The target was a Holliday junction resolvase, an enzyme that cleaves four-way DNA junctions. The site comprised one face of a helix, the charged loop following it, and two neighboring segments.

Target sequence: MARTHRSARQAGTRFERQIADYLATHLDDRIDRRVKTGALDKGDIAGVRLPNGQKVVIECKDTTRLNLAGWIGEAQIEAANDGAAIGLVAHKRRGHGQPADQYITMTLADLTTLLGCAP

Starting antibody Fv: VH: QVQLVQSGAEVKKPGASVKVSCKASGYTFTDDPMNWMRQAPGQGLEWMGWIFPKYNYPTYADKFQGRVTFTLDTSISTAYMELSRLRSDDTAVYYCARLKRESKRLYTDKWGQGTLVTVSS VL: DVVMTQSPLSLPVTLGQPASISCRSSQSLVNVFGENKLHWYLQKPGQSPQLLIYLVSNRYWGVPDRFSGSGSGTDFTLKISRVEAEDVGVYYCMQRLGPTATFGQGTKLEIK

Co-folded model of the target and the binder:
Amino acid sequence: MARTHRSARQAGTRFERQIADYLATHLDDRIDRRVKTGALDKGDIAGVRLPNGQKVVIECKDTTRLNLAGWIGEAQIEAANDGAAIGLVAHKRRGHGQPADQYITMTLADLTTLLGCAP
Amino acid sequence: QVQLVQSGAEVKKPGASVKVSCKASGYTFTDDPMNWMRQAPGQGLEWMGWIFPKYNYPTYADKFQGRVTFTLDTSISTAYMELSRLRSDDTAVYYCARLKRESKRLYTDKWGQGTLVTVSS
Amino acid sequence: DVVMTQSPLSLPVTLGQPASISCRSSQSLVNVFGENKLHWYLQKPGQSPQLLIYLVSNRYWGVPDRFSGSGSGTDFTLKISRVEAEDVGVYYCMQRLGPTATFGQGTKLEIK
């Protein structure tokens, strides 16, 4: 239990750092791991915006077992908490260590919002 | 004190390859991306790409995609840039430069001294 | 690709006089937060470039207050209120709105 908690926290923190580093260098350098500042969970990555300025919540998952339904539920609650247009999940792809290769899961509705958000 | 020390000048023939080294000191090498830039004689600066040492993850400018490779030796805090199939218009001073995170922003704050690569027949 | 255009390309200035350098981008450099991702570098003779101004108007550490930057969108300006001998060199604007960067052609500042 104690080893599992520390190891899971470190693995989750490293994965969040990886996602944030990629986004900061490829989208906007304001993007970083979210600093916890309140009781409501607003996802793991701060500073992600659509081209029209609307917020994107990103929940990060570094676990071996998929729980897409549960994860999307969390991301949607976090999006509501942050007033975001989209709540998505970044999650670990087995056998792929590069940040660009990691999976993103979102609802079809959120994908439609993303694709309809023209400059 | 942060320093980026590059390998010495090189003279190459067209069609050859060159590998420039950039040894970092005074900071944790894996924490910050490393840019590569070049400057042809009498010309302006040109960005070639960057690599994030922690992830060994390069991004190349479109112009150099397929000809340039960024590599690392983290045990000696050194970044490398290799440019293949050299042409005379690749004659330039090549720079490494650190992309430092400061106040949640990324800045190119420290540059190597430059490496002159001359490509001549 | 974002094209950065500087003017003038050559700028002879009398010591103690002001200097102004223009930089124009082919597309807006403003992000969704209203920040303009435009930076200025100085390359003194025989030296590597050094960061001068970041995010349009912020002087980097150790940069004298006679240097100032302004502008937004596609039009940016670097000003030197009183040129000193140590200000000689080539000034570059640079954009990094996304994952890639582009420099302007450079403006060579000389003392006449």

Residues were numbered sequentially along each chain, not by an antibody scheme. All structures were computed models, and all binding outcomes were predictions rather than measurements. Each round mutated the working design, the best variant up to that point, and only improvements were carried forward.

In round 1, heavy-chain N56->S with R105->Q seemed highly unfavorable to predicted binding. N56 had only grazed target Q98, whereas R105 had rested against target D29 and R30. The variant could not be placed reliably, and the two effects could not be separated.

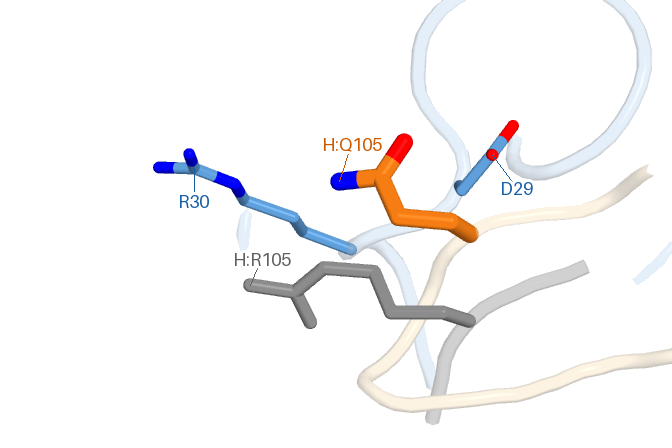
Heavy-chain R105->Q beside target D29 and R30, with the old side chain gray, the new one orange and target residues blue. The close-ups each come from a single predicted structure, whose polar contacts are dashed; the description keeps to bonds found in a majority of the models.

In round 2, light-chain F33->T, taken alone, was predicted to bind far less tightly than the working design. F33 had lain against target R30, G47 and R49, and no dependable binding mode remained. The ring probably supplied packing that this background needed.

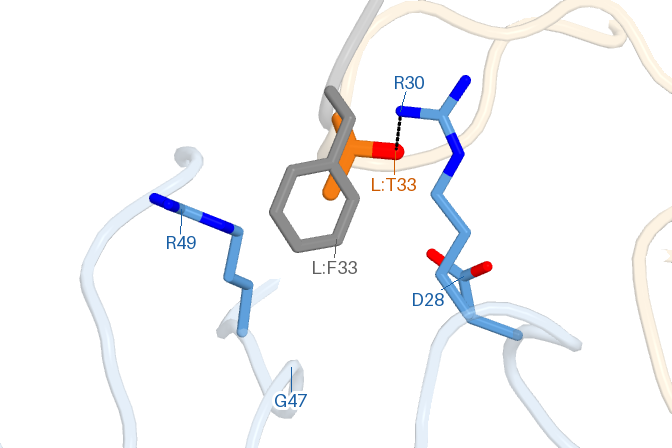
Light-chain F33->T with target D28, R30, G47 and R49.

In round 3, heavy-chain Y57->M stabilized the modeled complex and was carried forward. Methionine kept the packing against target Y22 and H26 and exchanged target A100 for P99. Its flexible, nonpolar chain may have fitted better among these rings, although heavy-chain T59 lost its hydrogen bond to target H26 and light-chain V32 lost contact with target G53.

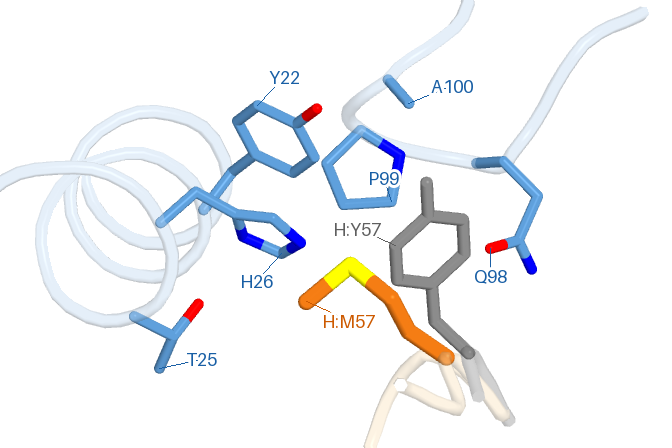
Heavy-chain Y57->M among target Y22, H26, P99 and A100.

In round 4, light-chain F33->T, benchmarked against the updated working design, ranked far lower for predicted binding. Removing the ring from target R30, G47 and R49 again left the complex uncertain, so heavy-chain M57 did not compensate.

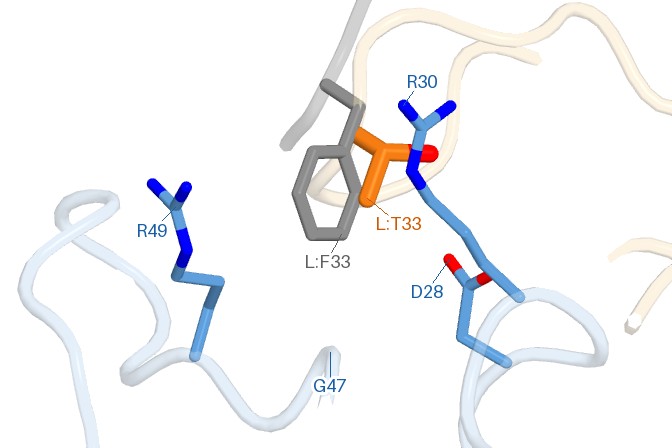
Light-chain F33->T overlaid on the earlier pose, near target R30, G47 and R49.

In round 5, the variant with heavy-chain M57->L, R101->A and L106->R was expected to bind less tightly. L57 touched only target Y22, and A101 lacked the arginine's salt bridges to target D21 and D32. R106 kept the backbone hydrogen bond to target D29 and reached T25, but the binder shifted and heavy-chain R105 left target D29 and R30. Any of these losses could have contributed.

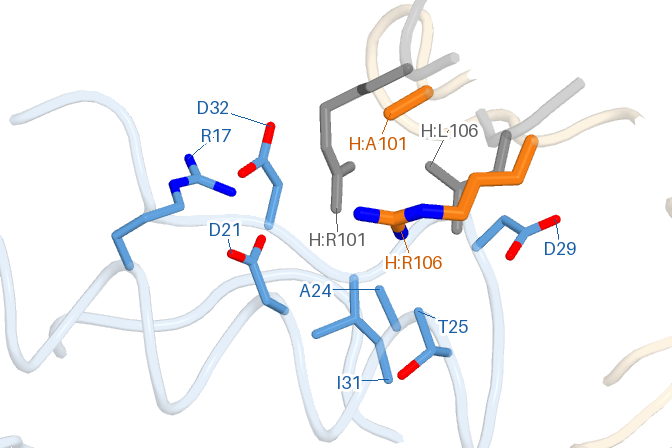
Heavy-chain L106->R and R101->A with target D21, T25, D29 and D32.

In round 6, when heavy-chain Y55->L and R105->D were modeled, the complex was strongly destabilized. Y55 had contacted target Q18, D21 and P99, with a hydrogen bond to D21 and a backbone hydrogen bond to Q98. No reliable arrangement emerged, possibly because leucine lacked the hydroxyl or because aspartate brought negative charge toward target D29.

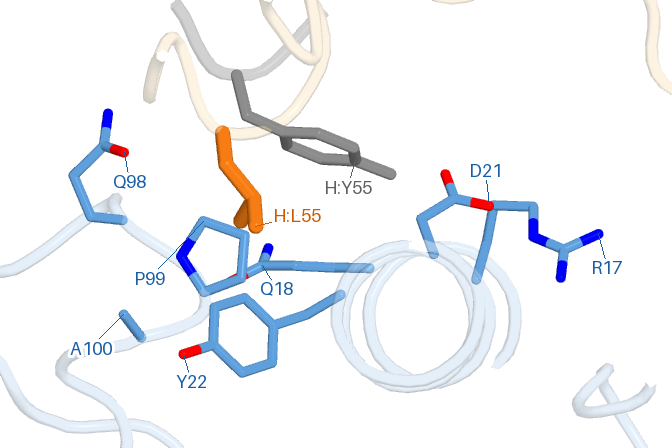
Heavy-chain Y55->L overlaid on the earlier pose, near target Q18, D21, Q98 and P99.

In round 7, heavy-chain W50->Y with M57->N appeared unfavorable to predicted binding. Y50 stayed against target T25 and hydrogen-bonded to it, but lost H26. N57 merely brushed target Y22, Q98 and P99, suggesting that a short polar side chain replaced methionine's packing poorly.

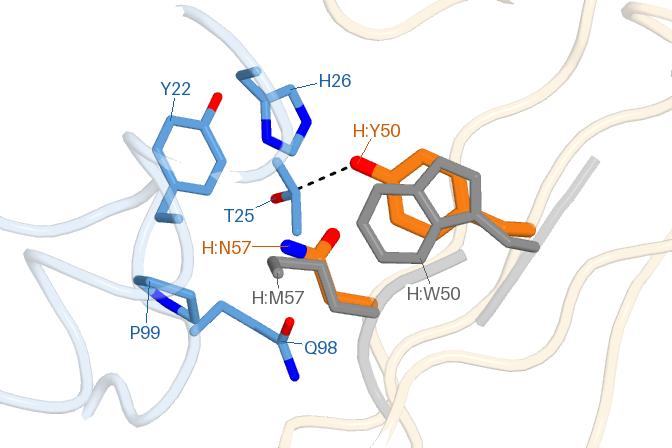
Heavy-chain M57->N and W50->Y with target Y22, T25, H26 and P99.

In round 8, heavy-chain W50->L alone was predicted to bind about as tightly as the working design, and was not retained. Leucine made no lasting target contact, so tryptophan's packing against target T25 and H26 apparently contributed little.

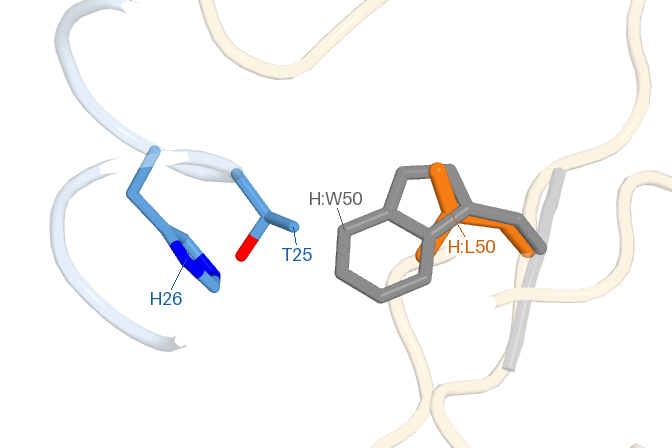
Heavy-chain W50->L beside target T25 and H26.

In round 9, heavy-chain T108->I with light-chain L29->I stabilized the modeled complex, and both were kept. Neither position touched the target consistently before or after. Heavy-chain R101 gained a hydrogen bond to the backbone of target D29, so an indirect effect on loop shape was plausible.

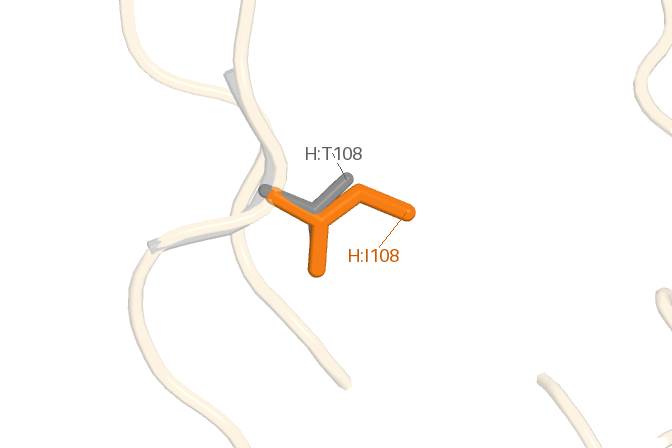
Heavy-chain T108->I, with no target residue close enough to be drawn.

In round 10, heavy-chain Y55->S and R101->Y with light-chain E35->Y ranked far below the working design for predicted binding. Y55 had hydrogen-bonded to target D21, R101 to the backbone of target D29 and I31, and E35 had formed a salt bridge with target R30. Replacing these polar partners together may explain why no convincing complex formed.

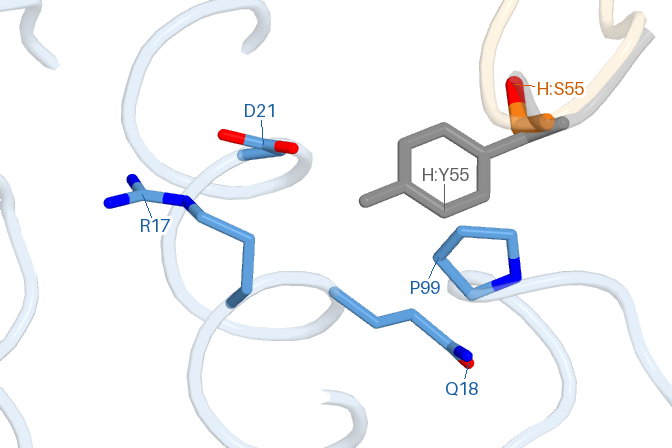
Heavy-chain Y55->S overlaid on the earlier pose, near target R17, Q18, D21 and P99.

In round 11, the variant with heavy-chain T59->V and L106->D was expected to bind much less tightly. T59 had scarcely reached target H26, while L106 had nestled against target A24, T25 and D29. The new placement was uncertain, but a carboxylate beside target D29 was the likelier liability.

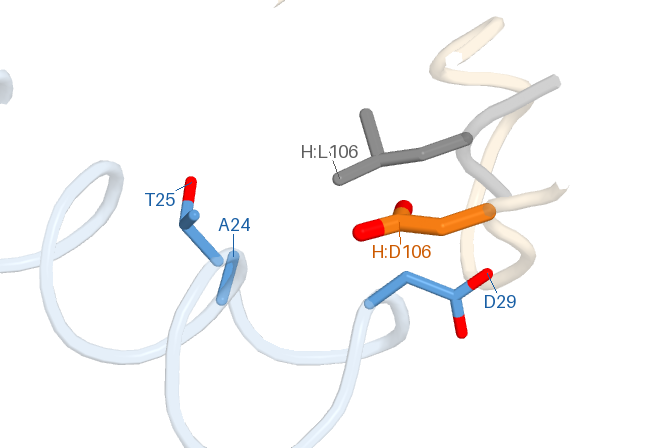
Heavy-chain L106->D with target A24, T25 and D29.

In round 12, modeling heavy-chain W50->P, F52->L and R101->S gave a greatly destabilized complex. The two aromatics had covered target D21, T25 and H26, and R101 had held the target loop's backbone. No trustworthy orientation remained, perhaps because the smaller side chains fell short or proline distorted the binder.

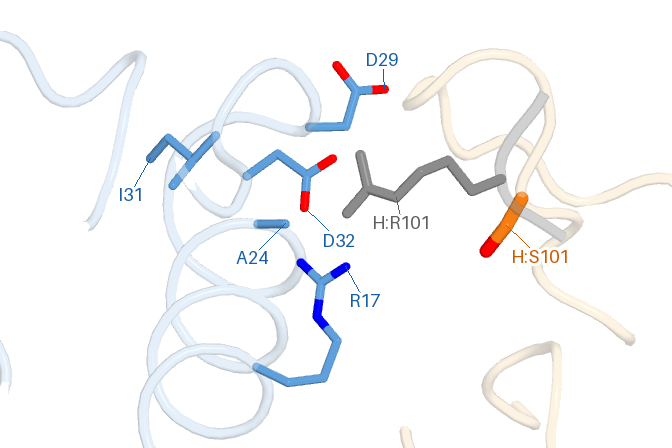
Heavy-chain R101->S with target R17, D29, I31 and D32.

In round 13, heavy-chain K104->V with light-chain L97->F seemed favorable to predicted binding, and both entered the working design. V104 settled against target R30, which lysine had only skimmed, whereas F97 lost a marginal contact with target L27. Light-chain V32 regained target G53, but light-chain F33 left target G47 and heavy-chain R101 lost its bond to target D29. These mixed changes did not clearly explain the gain.

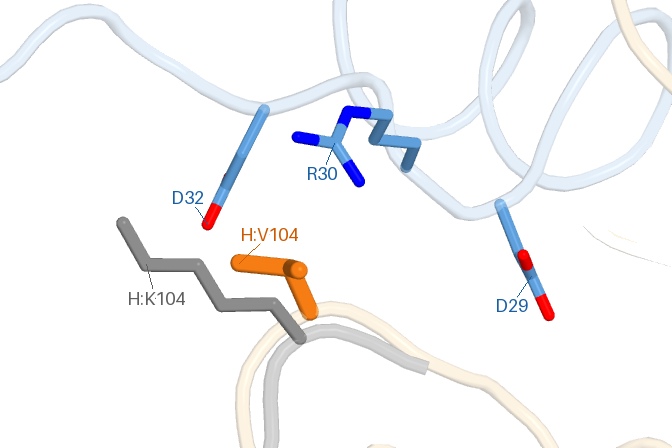
Heavy-chain K104->V with target D29, R30 and D32.

In round 14, heavy-chain V104->K and Y107->L with light-chain F33->T, taken together, were predicted to tighten binding, and all were carried forward. The restored K104 again only skimmed target D29 and R30, position 107 still made no steady target contact, and T33 preserved the packing against target R30 and R49. Heavy-chain R101 regained its bond to the target D29 backbone and pressed against D32, while light-chain E35 lost its salt bridge to target R30.

Threonine was thus tolerated where it had twice been very costly. Heavy-chain L107 or the mutations retained from rounds 9 and 13 may have made the ring dispensable, but no variant isolated the cause.

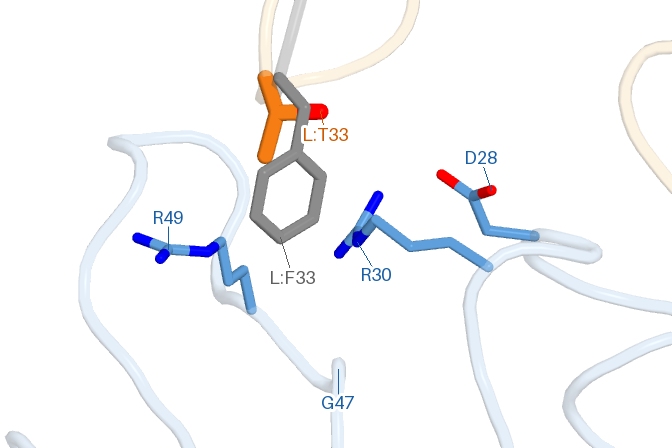
Light-chain F33->T beside target D28, R30, G47 and R49.

In round 15, heavy-chain R101->K destabilized the modeled complex. Lysine stayed near the like-charged target R17 but lost the hydrogen bonds to the backbone of target D29 and I31 and the salt bridge to D32. Heavy-chain R105 and L106 also lost packing. Charge alone appeared insufficient, probably because arginine's broad guanidinium group can engage several acceptors at once.

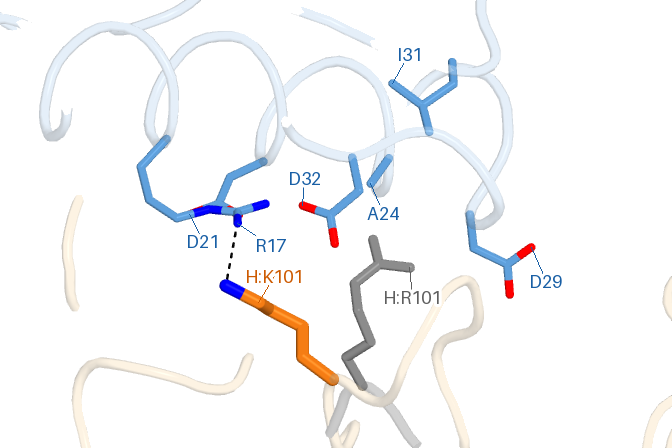
Heavy-chain R101->K with target R17, D29, I31 and D32.

In round 16, heavy-chain R105->P with light-chain T33->Y ranked below the working design for predicted binding. Y33 kept its packing and added hydrogen bonds to target R49 and the G47 backbone, but P105 left target R30 and hardly reached D29. Heavy-chain R101 traded its bonds to the target backbone for a salt bridge with target D21. The losses along the loop may have outweighed the new polar contacts.

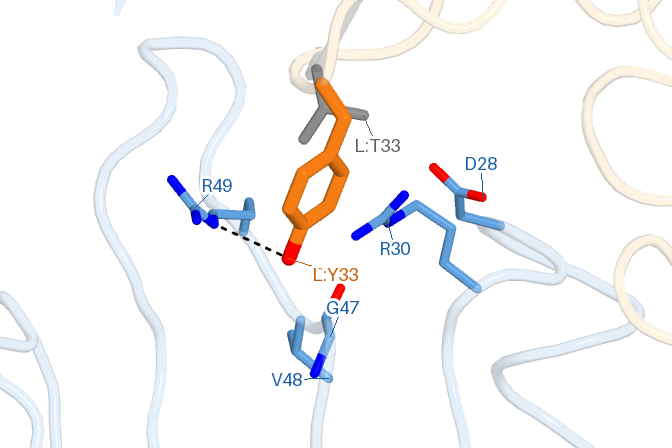
Light-chain T33->Y with target R30, G47 and R49.

In round 17, the variant with heavy-chain F52->Y and L106->F was expected to bind far less tightly. Both positions kept their contacts, and Y52 added a hydrogen bond to target D21. However, heavy-chain R101 again abandoned the backbone of target D29 and I31 for D21, and heavy-chain W50 lost target H26. The added bulk may have disturbed the fit, though the contacts did not explain the size of the drop.

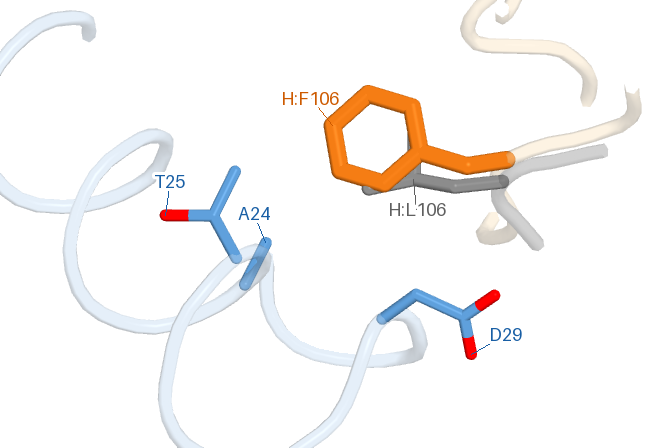
Heavy-chain L106->F with target A24, T25 and D29.

The best design overall came from round 14 and ranked far above the start for predicted binding, with a confidently modeled interface. It carried heavy-chain Y57->M, Y107->L and T108->I, and light-chain L29->I, F33->T and L97->F.

Final sequence: VH: QVQLVQSGAEVKKPGASVKVSCKASGYTFTDDPMNWMRQAPGQGLEWMGWIFPKYNMPTYADKFQGRVTFTLDTSISTAYMELSRLRSDDTAVYYCARLKRESKRLLIDKWGQGTLVTVSS VL: DVVMTQSPLSLPVTLGQPASISCRSSQSIVNVTGENKLHWYLQKPGQSPQLLIYLVSNRYWGVPDRFSGSGSGTDFTLKISRVEAEDVGVYYCMQRFGPTATFGQGTKLEIK

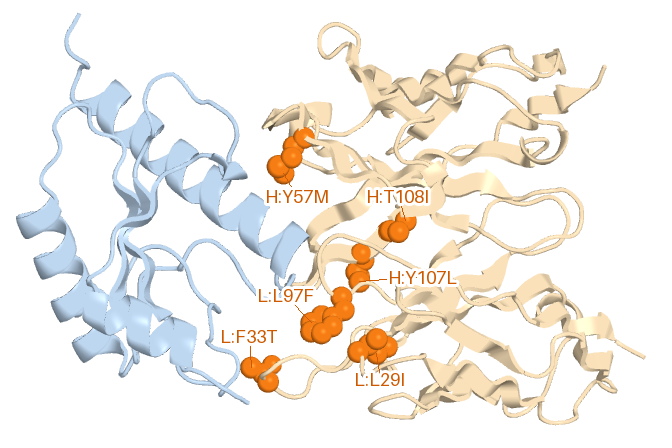
The whole final complex, with the target pale blue, the binder pale orange and side chains that differ from the start as orange spheres.

Along the target helix, the predictions favored flexible, nonpolar methionine at heavy-chain 57, against target Y22, H26 and nearby P99. Aromatic heavy-chain F52 and Y55 covered the region around target D21, although neither was changed alone. At the charged loop, the predictions favored arginine at heavy-chain 101, bonded to the target backbone and D32. Combined mutations also supported keeping heavy-chain R105 against target D29 and R30, and a moderately sized nonpolar L106 against target A24, T25 and D29. Light-chain N31, K37 and R96 complemented target D28 and D29 but were never varied.

Light-chain 33 appeared to need packing against target R30 and R49, with threonine sufficient only in the later background, whereas heavy-chain 50 tolerated leucine. The predictions argued against even a conservative replacement of heavy-chain R101 and, less directly, against a short polar residue at heavy-chain 57 or acidic side chains facing target D29. Extra hydrogen bonds were not favored when they came at the expense of the hold on the target loop's backbone.